The target is the bacterial putative esterase Rv1847.

Target sequence: MQPSPDSPAPLNVTVPFDSELGLQFTELGPDGARAQLDVRPKLLQLTGVVHGGVYCAMIESIASMAAFAWLNSHGEGGSVVGVNNNTDFVRSISSGMVYGTAEPLHRGRRQQLWLVTITDDTDRVVARGQVRLQNLEARP

Starting minibinder sequence: SELKEAFENYGNREVPKEAVRKFGIKAALVIKDKGKYKILVSEFGRYRIRAAYDTKEEAVEVSSAFKKAIKEVKAE

Computed backbone of the complex, before any changes:
Amino acid sequence: MQPSPDSPAPLNVTVPFDSELGLQFTELGPDGARAQLDVRPKLLQLTGVVHGGVYCAMIESIASMAAFAWLNSHGEGGSVVGVNNNTDFVRSISSGMVYGTAEPLHRGRRQQLWLVTITDDTDRVVARGQVRLQNLEARP
Amino acid sequence: SELKEAFENYGNREVPKEAVRKFGIKAALVIKDKGKYKILVSEFGRYRIRAAYDTKEEAVEVSSAFKKAIKEVKAE
Repeated sequence: MQPSPDSPAPLNVTVPFDSELGLQFTELGPDGARAQLDVRPKLLQLTGVVHGGVYCAMIESIASMAAFAWLNSHGEGGSVVGVNNNTDFVRSISSGMVYGTAEPLHRGRRQQLWLVTITDDTDRVVARGQVRLQNLEARP
Repeated sequence: SELKEAFENYGNREVPKEAVRKFGIKAALVIKDKGKYKILVSEFGRYRIRAAYDTKEEAVEVSSAFKKAIKEVKAE
């Protein structure tokens, strides 16, 4: 399925779990990332609003990919692993698009901290979280 | 370099496959950095910037050719 004419063009970044969620990255780089997700019925919880775990997964993935891009564009490179995800859920929605934007709070030698804000299609915050990630040394 | 030439000749589908085998390529990601769309490539477990383009569309086309090659080499 092609994205709607009004959607930003997606990057060809494919992670298996993100694909199951329908998460599409539209910008990715060392200073931030942007992604989008179309709310589908399978993502709803018992009472018909988006399952909070969807936002947790979006926030984790968007932060992790931004952190990875930074680590591998500066310094010695390597991989990152999430070590804490603190997500607040602000507004309930049942349909439409949600958009995630990652911005750095700290990018250090050992750890990174990223803020991810999830907004709906009227630009209201629906969730926001901070993800702390551990930089891992590149394997020989 | 041979790898740089592979990124310039990606339209010949055997060129990306040969590069994937020779350099142990496992991923080719598009990132935006300093106004350019760059290809971040996994080579034997280390990530390196190997190409840069003015547009997202060019970078995605190149990245897609290498993703296809990675999948095909893995299936061999």

All structures and binding outcomes described here were computed, and none was measured.

## Trial 1

A27Q+K32F outperformed the starting design in silico and became the current lead. Both positions lie on the binder's first strand. Position 27 had no persistent target contact before or after, and F32 kept the backbone hydrogen bond that K32 had made with the backbone of target L28. Binder K67 lost a hydrogen bond to target N12. These contacts do not explain the gain.

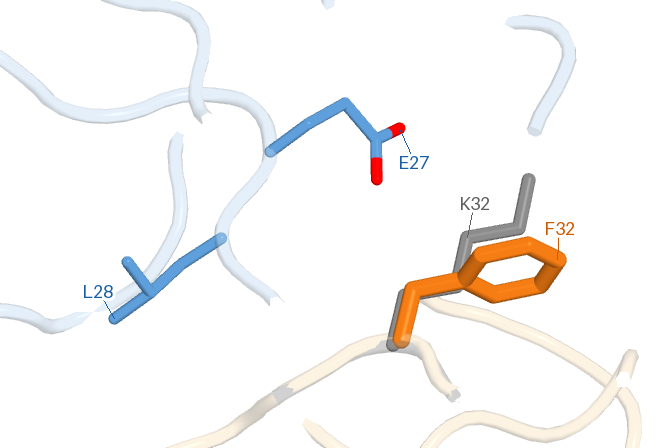
K32F beside target E27 and L28, with the old side chain in gray, the new one in orange and target residues in blue. These views use one predicted model apiece and draw its polar contacts as dashes; the text counts only contacts that most of the models share.

## Trial 2

Y37L was predicted to bind far worse than the current lead, and no reliable complex was obtained. Y37, on the binder's second strand, had hydrogen-bonded to target E27 in the starting design but only grazed it in the lead. So faint a contact hardly accounts for the loss; the tyrosine may also support the binder's own structure.

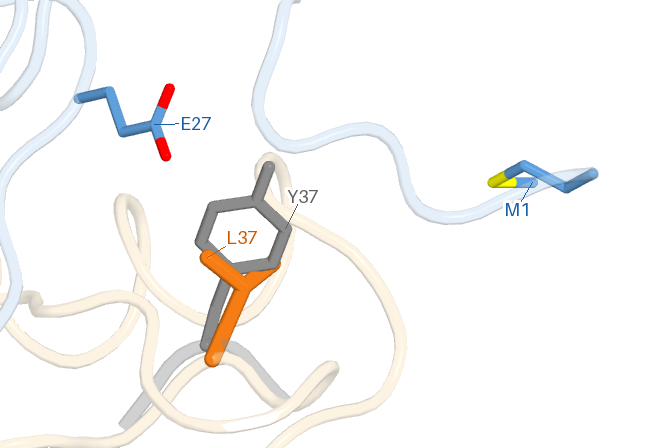
Y37L with target M1 and E27.

## Trial 3

I31K+Y37F underperformed by a wide margin in silico, leaving the binding mode uncertain. The first mutation put a charge where the binder's first strand had rested against hydrophobic target L28, and the second removed the hydroxyl near target E27. Either could have been responsible.

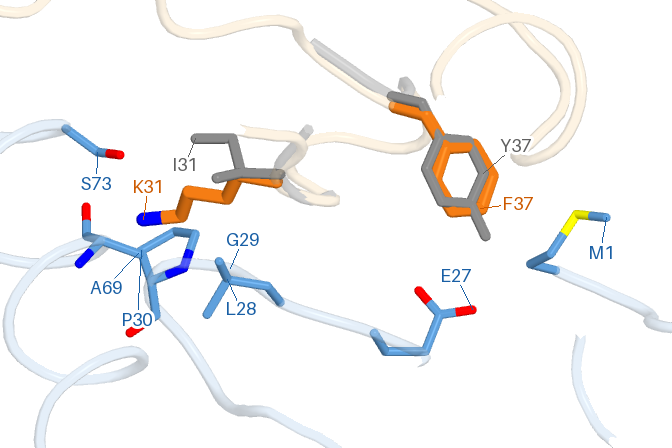
I31K+Y37F overlaid on the earlier pose, near target E27, L28, G29, P30 and A69.

## Trial 4

With L40V, predicted binding fell sharply and the binder could not be placed reliably. L40 had reached from the second strand to N72 on a target helix. Valine is shorter and branches nearer the backbone, so it may not span that distance.

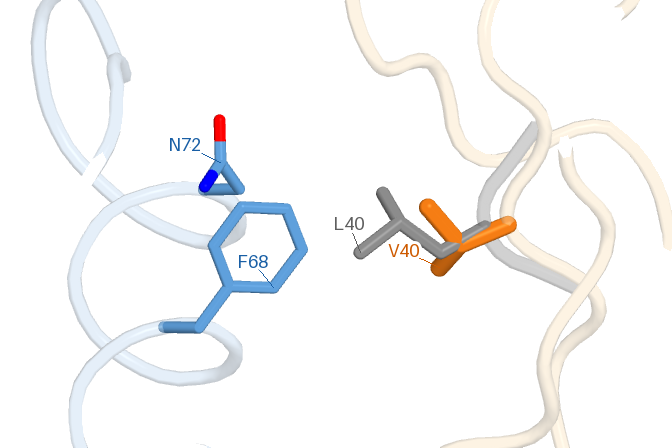
L40V overlaid on the earlier pose, with target F68 and N72.

## Trial 5

Y47L+S63T was predicted to bind much worse, with no dependable model of the complex. Y47, on the third strand, had lain against target F68 and N72, whereas S63, on the third helix, had no stable target contact. Leucine may cover that target surface poorly, although its effect was not separated from that of S63T.

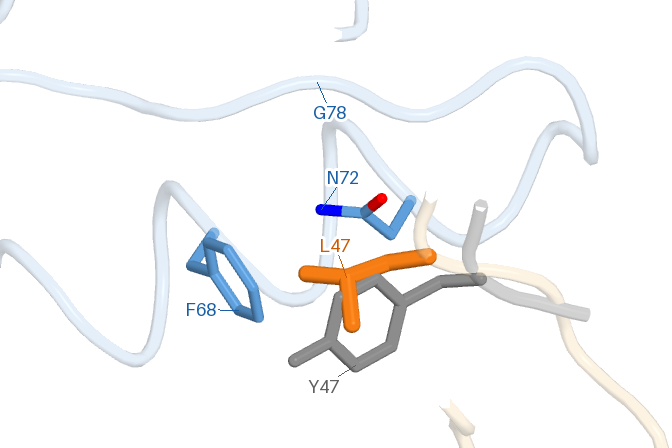
Y47L with target F68, N72 and G78.

## Trial 6

Y37F+R46Y fell far below the current lead in silico and gave no trustworthy pose. Binder Y37 had only brushed target E27, as had third-strand R46 with target E76. The pair removed a hydroxyl and a positive charge near these acidic residues, but such marginal contacts leave the size of the loss unexplained.

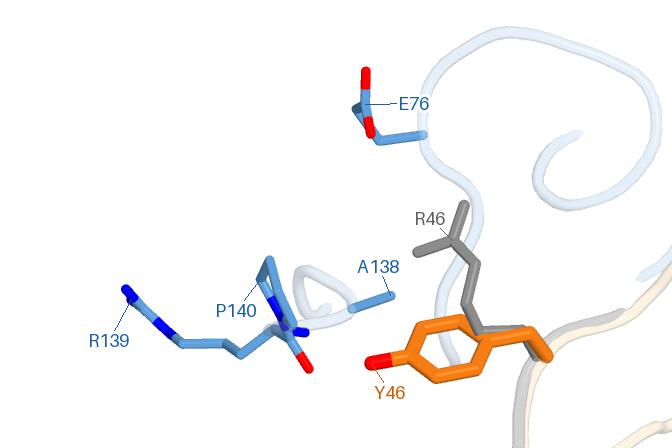
R46Y overlaid on the earlier pose, with target E76, A138, R139 and P140.

## Trial 7

R46M alone was predicted to bind far worse, and its placement was uncertain. Methionine keeps a long, flexible side chain but lacks arginine's charge and hydrogen-bond donors. Binder R46 thus mattered more than its slight contact with target E76 suggested, for reasons the contacts do not reveal.

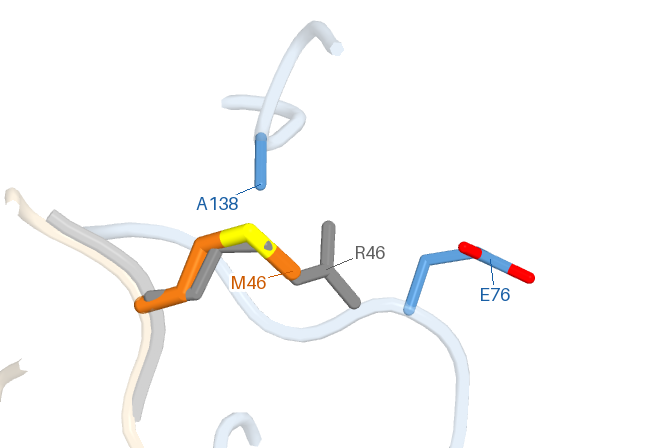
R46M overlaid on the earlier pose, with target E76 and A138.

## Trial 8

F32Q+R46E underperformed the current lead in silico. Binder Q32 kept the backbone pairing with target L28, added a hydrogen bond to that backbone and lay against target E27. Binder E46 made no lasting target contact, and binder D33 was no longer close to the like-charged target D31. Apparently favorable contacts therefore brought no net gain. Since this charge reversal cost less than R46M, attraction to target E76 is unlikely to explain position 46 fully.

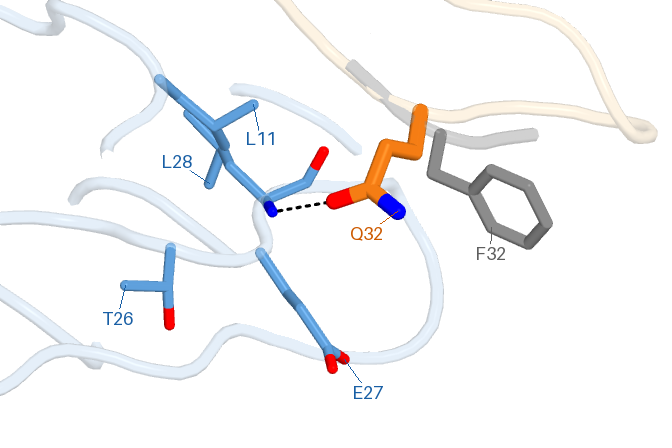
F32Q with target L11, T26, E27 and L28.

## Trial 9

For D33Y+K56Y, predicted binding was far worse and no credible complex emerged. Binder D33 had contacted target P30. K56, on the third helix, had formed a salt bridge with target E27, hydrogen-bonded to the backbones of target A9 and T26, and leaned on A9 and L11. Tyrosine cannot reproduce that charged network, a plausible cause, though D33Y may have contributed.

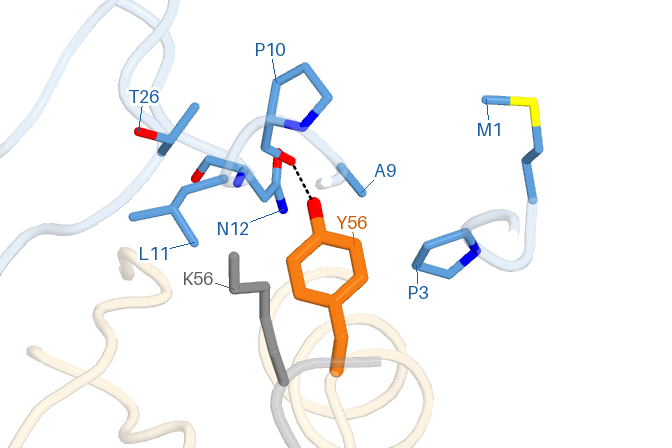
K56Y among target A9, P10, L11, N12 and T26.

## Trial 10

K67I was predicted to bind better and became the current lead. On the third helix, I67 kept the side-chain contact with target N12 but gave up lysine's hydrogen bond to its backbone. Meanwhile, binder L29 gained contact with target M65, and binder I31 shifted from target L28 to G29 and A69. A compact nonpolar residue may suit this site by sparing the cost of partly burying a charge.

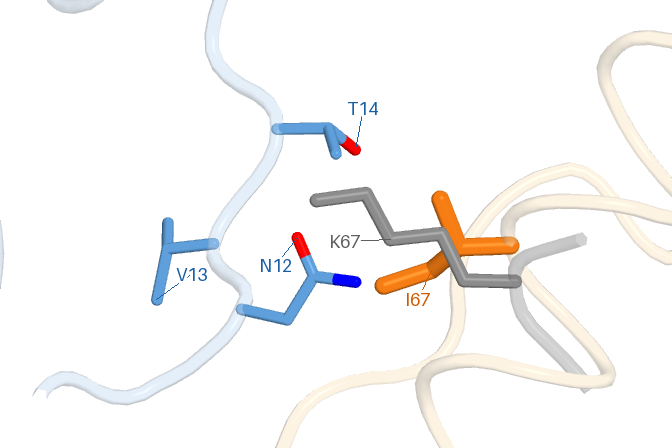
K67I with target N12, V13 and T14.

## Trial 11

F23Y+Y47M performed about as well as the current lead in silico and was not retained. Position 23, on the second helix, had no steady contact with the target in either form. Binder M47 preserved tyrosine's contacts with target F68 and N72, so an aromatic ring appeared dispensable there. Binder L29 gained target V13 and L28, while binder I31 returned from target G29 and A69 to L28.

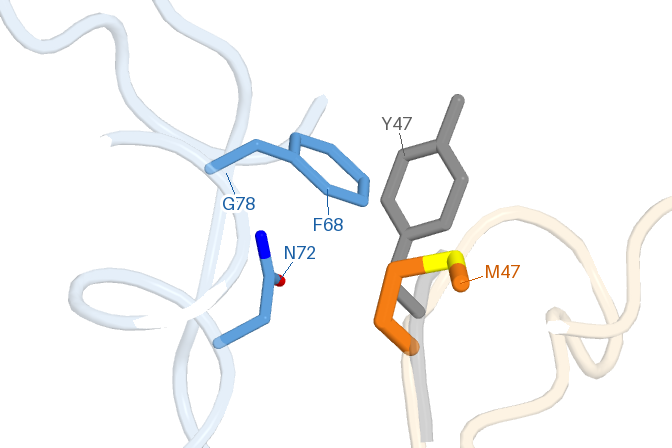
Y47M with target F68, N72 and G78.

## Trial 12

K56M underperformed severely in silico, with no reliable pose. Methionine could in principle preserve the binder's nonpolar contact with target L11, but it lacks the amino group that bonded to target E27 and the backbones of A9 and T26. This single mutation points to lysine's charged tip as essential to the predicted interface.

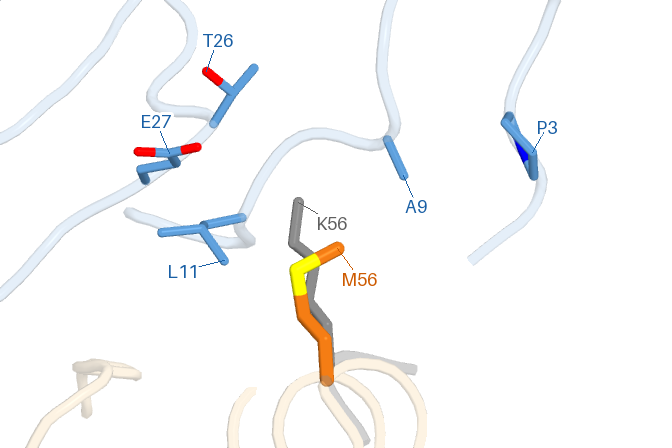
K56M with target P3, A9, L11, T26 and E27.

## Trial 13

F32K+S64E was predicted to bind worse than the current lead. Restoring lysine at binder position 32 left the backbone pairing with target L28 intact. On the third helix, E64 still touched target N12 but lost serine's hydrogen bond to it. Binder L29 also lost target M65, and binder I31 moved from target G29 and A69 to L28. The missing hydrogen bond may have mattered, but so may the reversion.

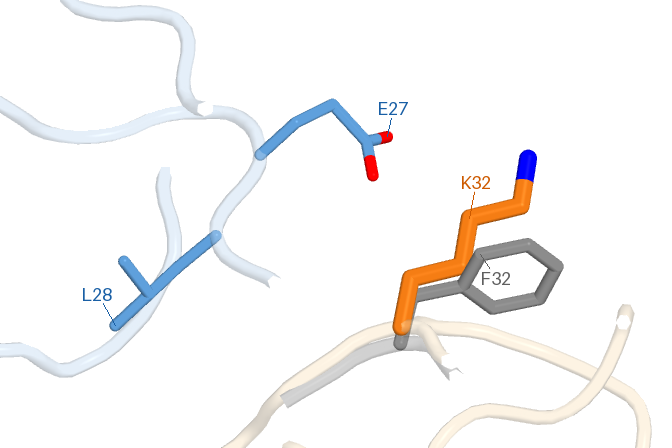
F32K with target E27 and L28.

## Trial 14

I31Y+K56R greatly underperformed the current lead in silico. Binder Y31 added target L28 to its contacts with G29 and A69. Binder R56 kept the hydrogen bonds to the target A9 and T26 backbones and touched P8 and L11, but lost the salt bridge to E27. Binder V30 and S63 gained hydrogen bonds with target N12, while binder L29, V30 and Y47 lost contact with target M65, L11 and N72, respectively. Either larger side chain may have displaced the interface.

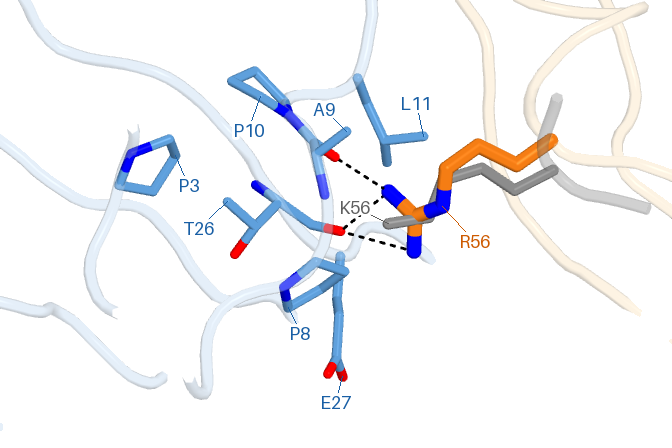
K56R among target P8, A9, L11, T26 and E27.

## Trial 15

P16V+Y47M outperformed the current lead in silico and replaced it. Position 16, on the second helix, had no persistent target contact, and binder M47 again lay against target F68 and N72. As in trial 11, binder L29 gained target V13 and L28, and binder I31 traded target G29 and A69 for L28. The different outcomes therefore probably reflect the accompanying mutations. Replacing proline may have helped the binder's helix, but P16V was not tested alone.

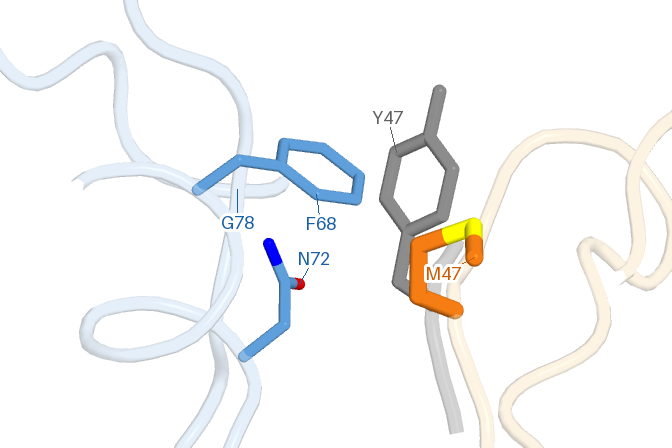
Y47M beside target F68, N72 and G78.

## Trial 16

Predicted binding was far worse for V30Y+I67D, which yielded no well-defined complex. Binder V30 had contacted target L11, and binder I67 had contacted target N12. Tyrosine may have crowded the former site, while aspartate placed a charge where a nonpolar residue had been favored. Their effects could not be separated.

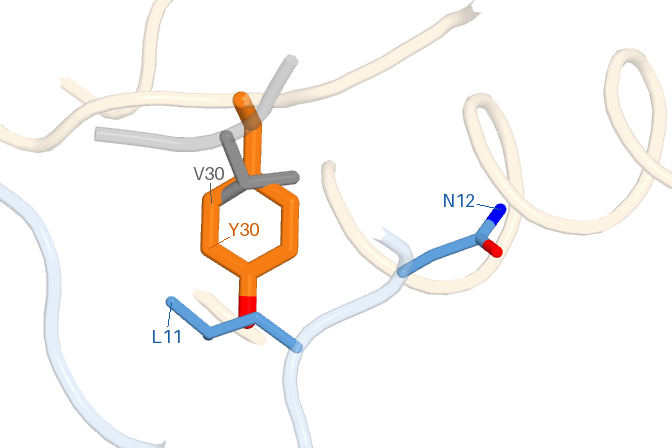
V30Y with target L11 and N12.

## Trial 17

L29W+L40M underperformed the current lead in silico. On the first strand, W29 kept target L28, M65 and F68 but lost V13. Binder M40 kept target N72 and added F68. Binder S63 gained a hydrogen bond to target N12, but binder D33 again approached the like-charged target D31. That repulsion or a poorer fit of the bulky tryptophan may have outweighed the additions.

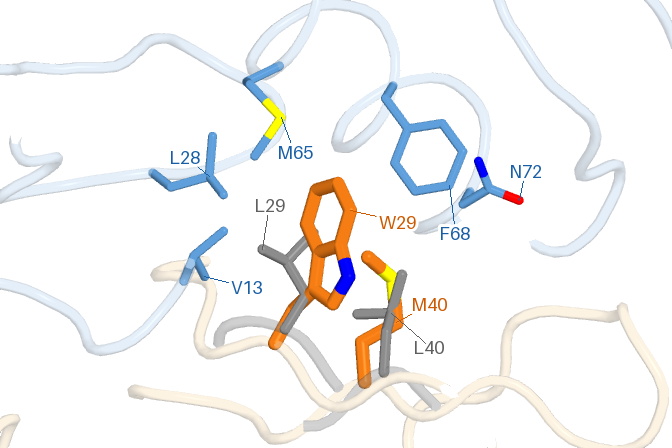
L29W+L40M with target V13, L28, M65, F68 and N72.

## Trial 18

F32Y+D33R was predicted to bind far worse than the current lead. Binder Y32 retained the backbone pairing with target L28. Binder R33 kept the contact with target P30 and also reached target S73, hydrogen-bonding to its backbone. The contacts do not explain the loss.

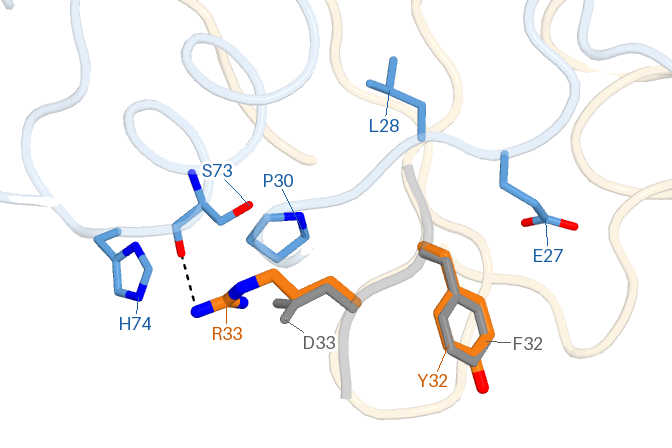
F32Y+D33R with target E27, L28, P30, S73 and H74.

## Final design and target preferences

The best design came from trial 15 and carried P16V+A27Q+K32F+Y47M+K67I. It was predicted to bind far better than the starting design, with a confidently modelled interface.

Final sequence: SELKEAFENYGNREVVKEAVRKFGIKQALVIFDKGKYKILVSEFGRMRIRAAYDTKEEAVEVSSAFIKAIKEVKAE

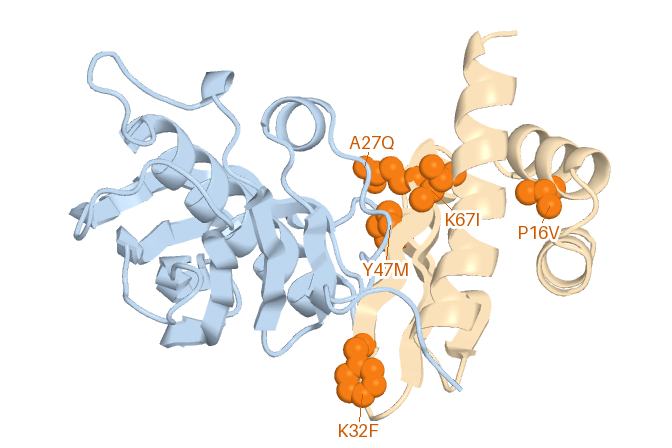
The final complex, with the target in pale blue, the binder in pale orange and side chains that differ from the start as orange spheres.

The predictions favored a binder strand that paired with the backbone of target L28 through position 32, where phenylalanine featured in every improved design. Preceding it were aliphatic residues: binder L29 against target V13, L28, M65 and F68, binder V30 against target L11, and binder I31 against target L28. The target's F68 and N72 were covered by leucine at binder position 40 and methionine or tyrosine at 47, while binder D33 and I49 met target P30 and S73, respectively.

On the binder's third helix, the predictions favored lysine at 56, linking target E27 with the A9 and T26 backbones, and valine at 60 against target L11. Target N12 was best served by a small hydrogen-bonding serine at binder position 64 and a nonpolar isoleucine at 67.

The predictions argued against replacing binder K56, shortening L40, or altering Y37 or R46 despite their faint contacts. Large aromatics at binder positions 29 to 31 and new charges at 31, 64 or 67 also fared poorly, although only in paired mutations. Additional contacts alone were no guide to better predicted binding.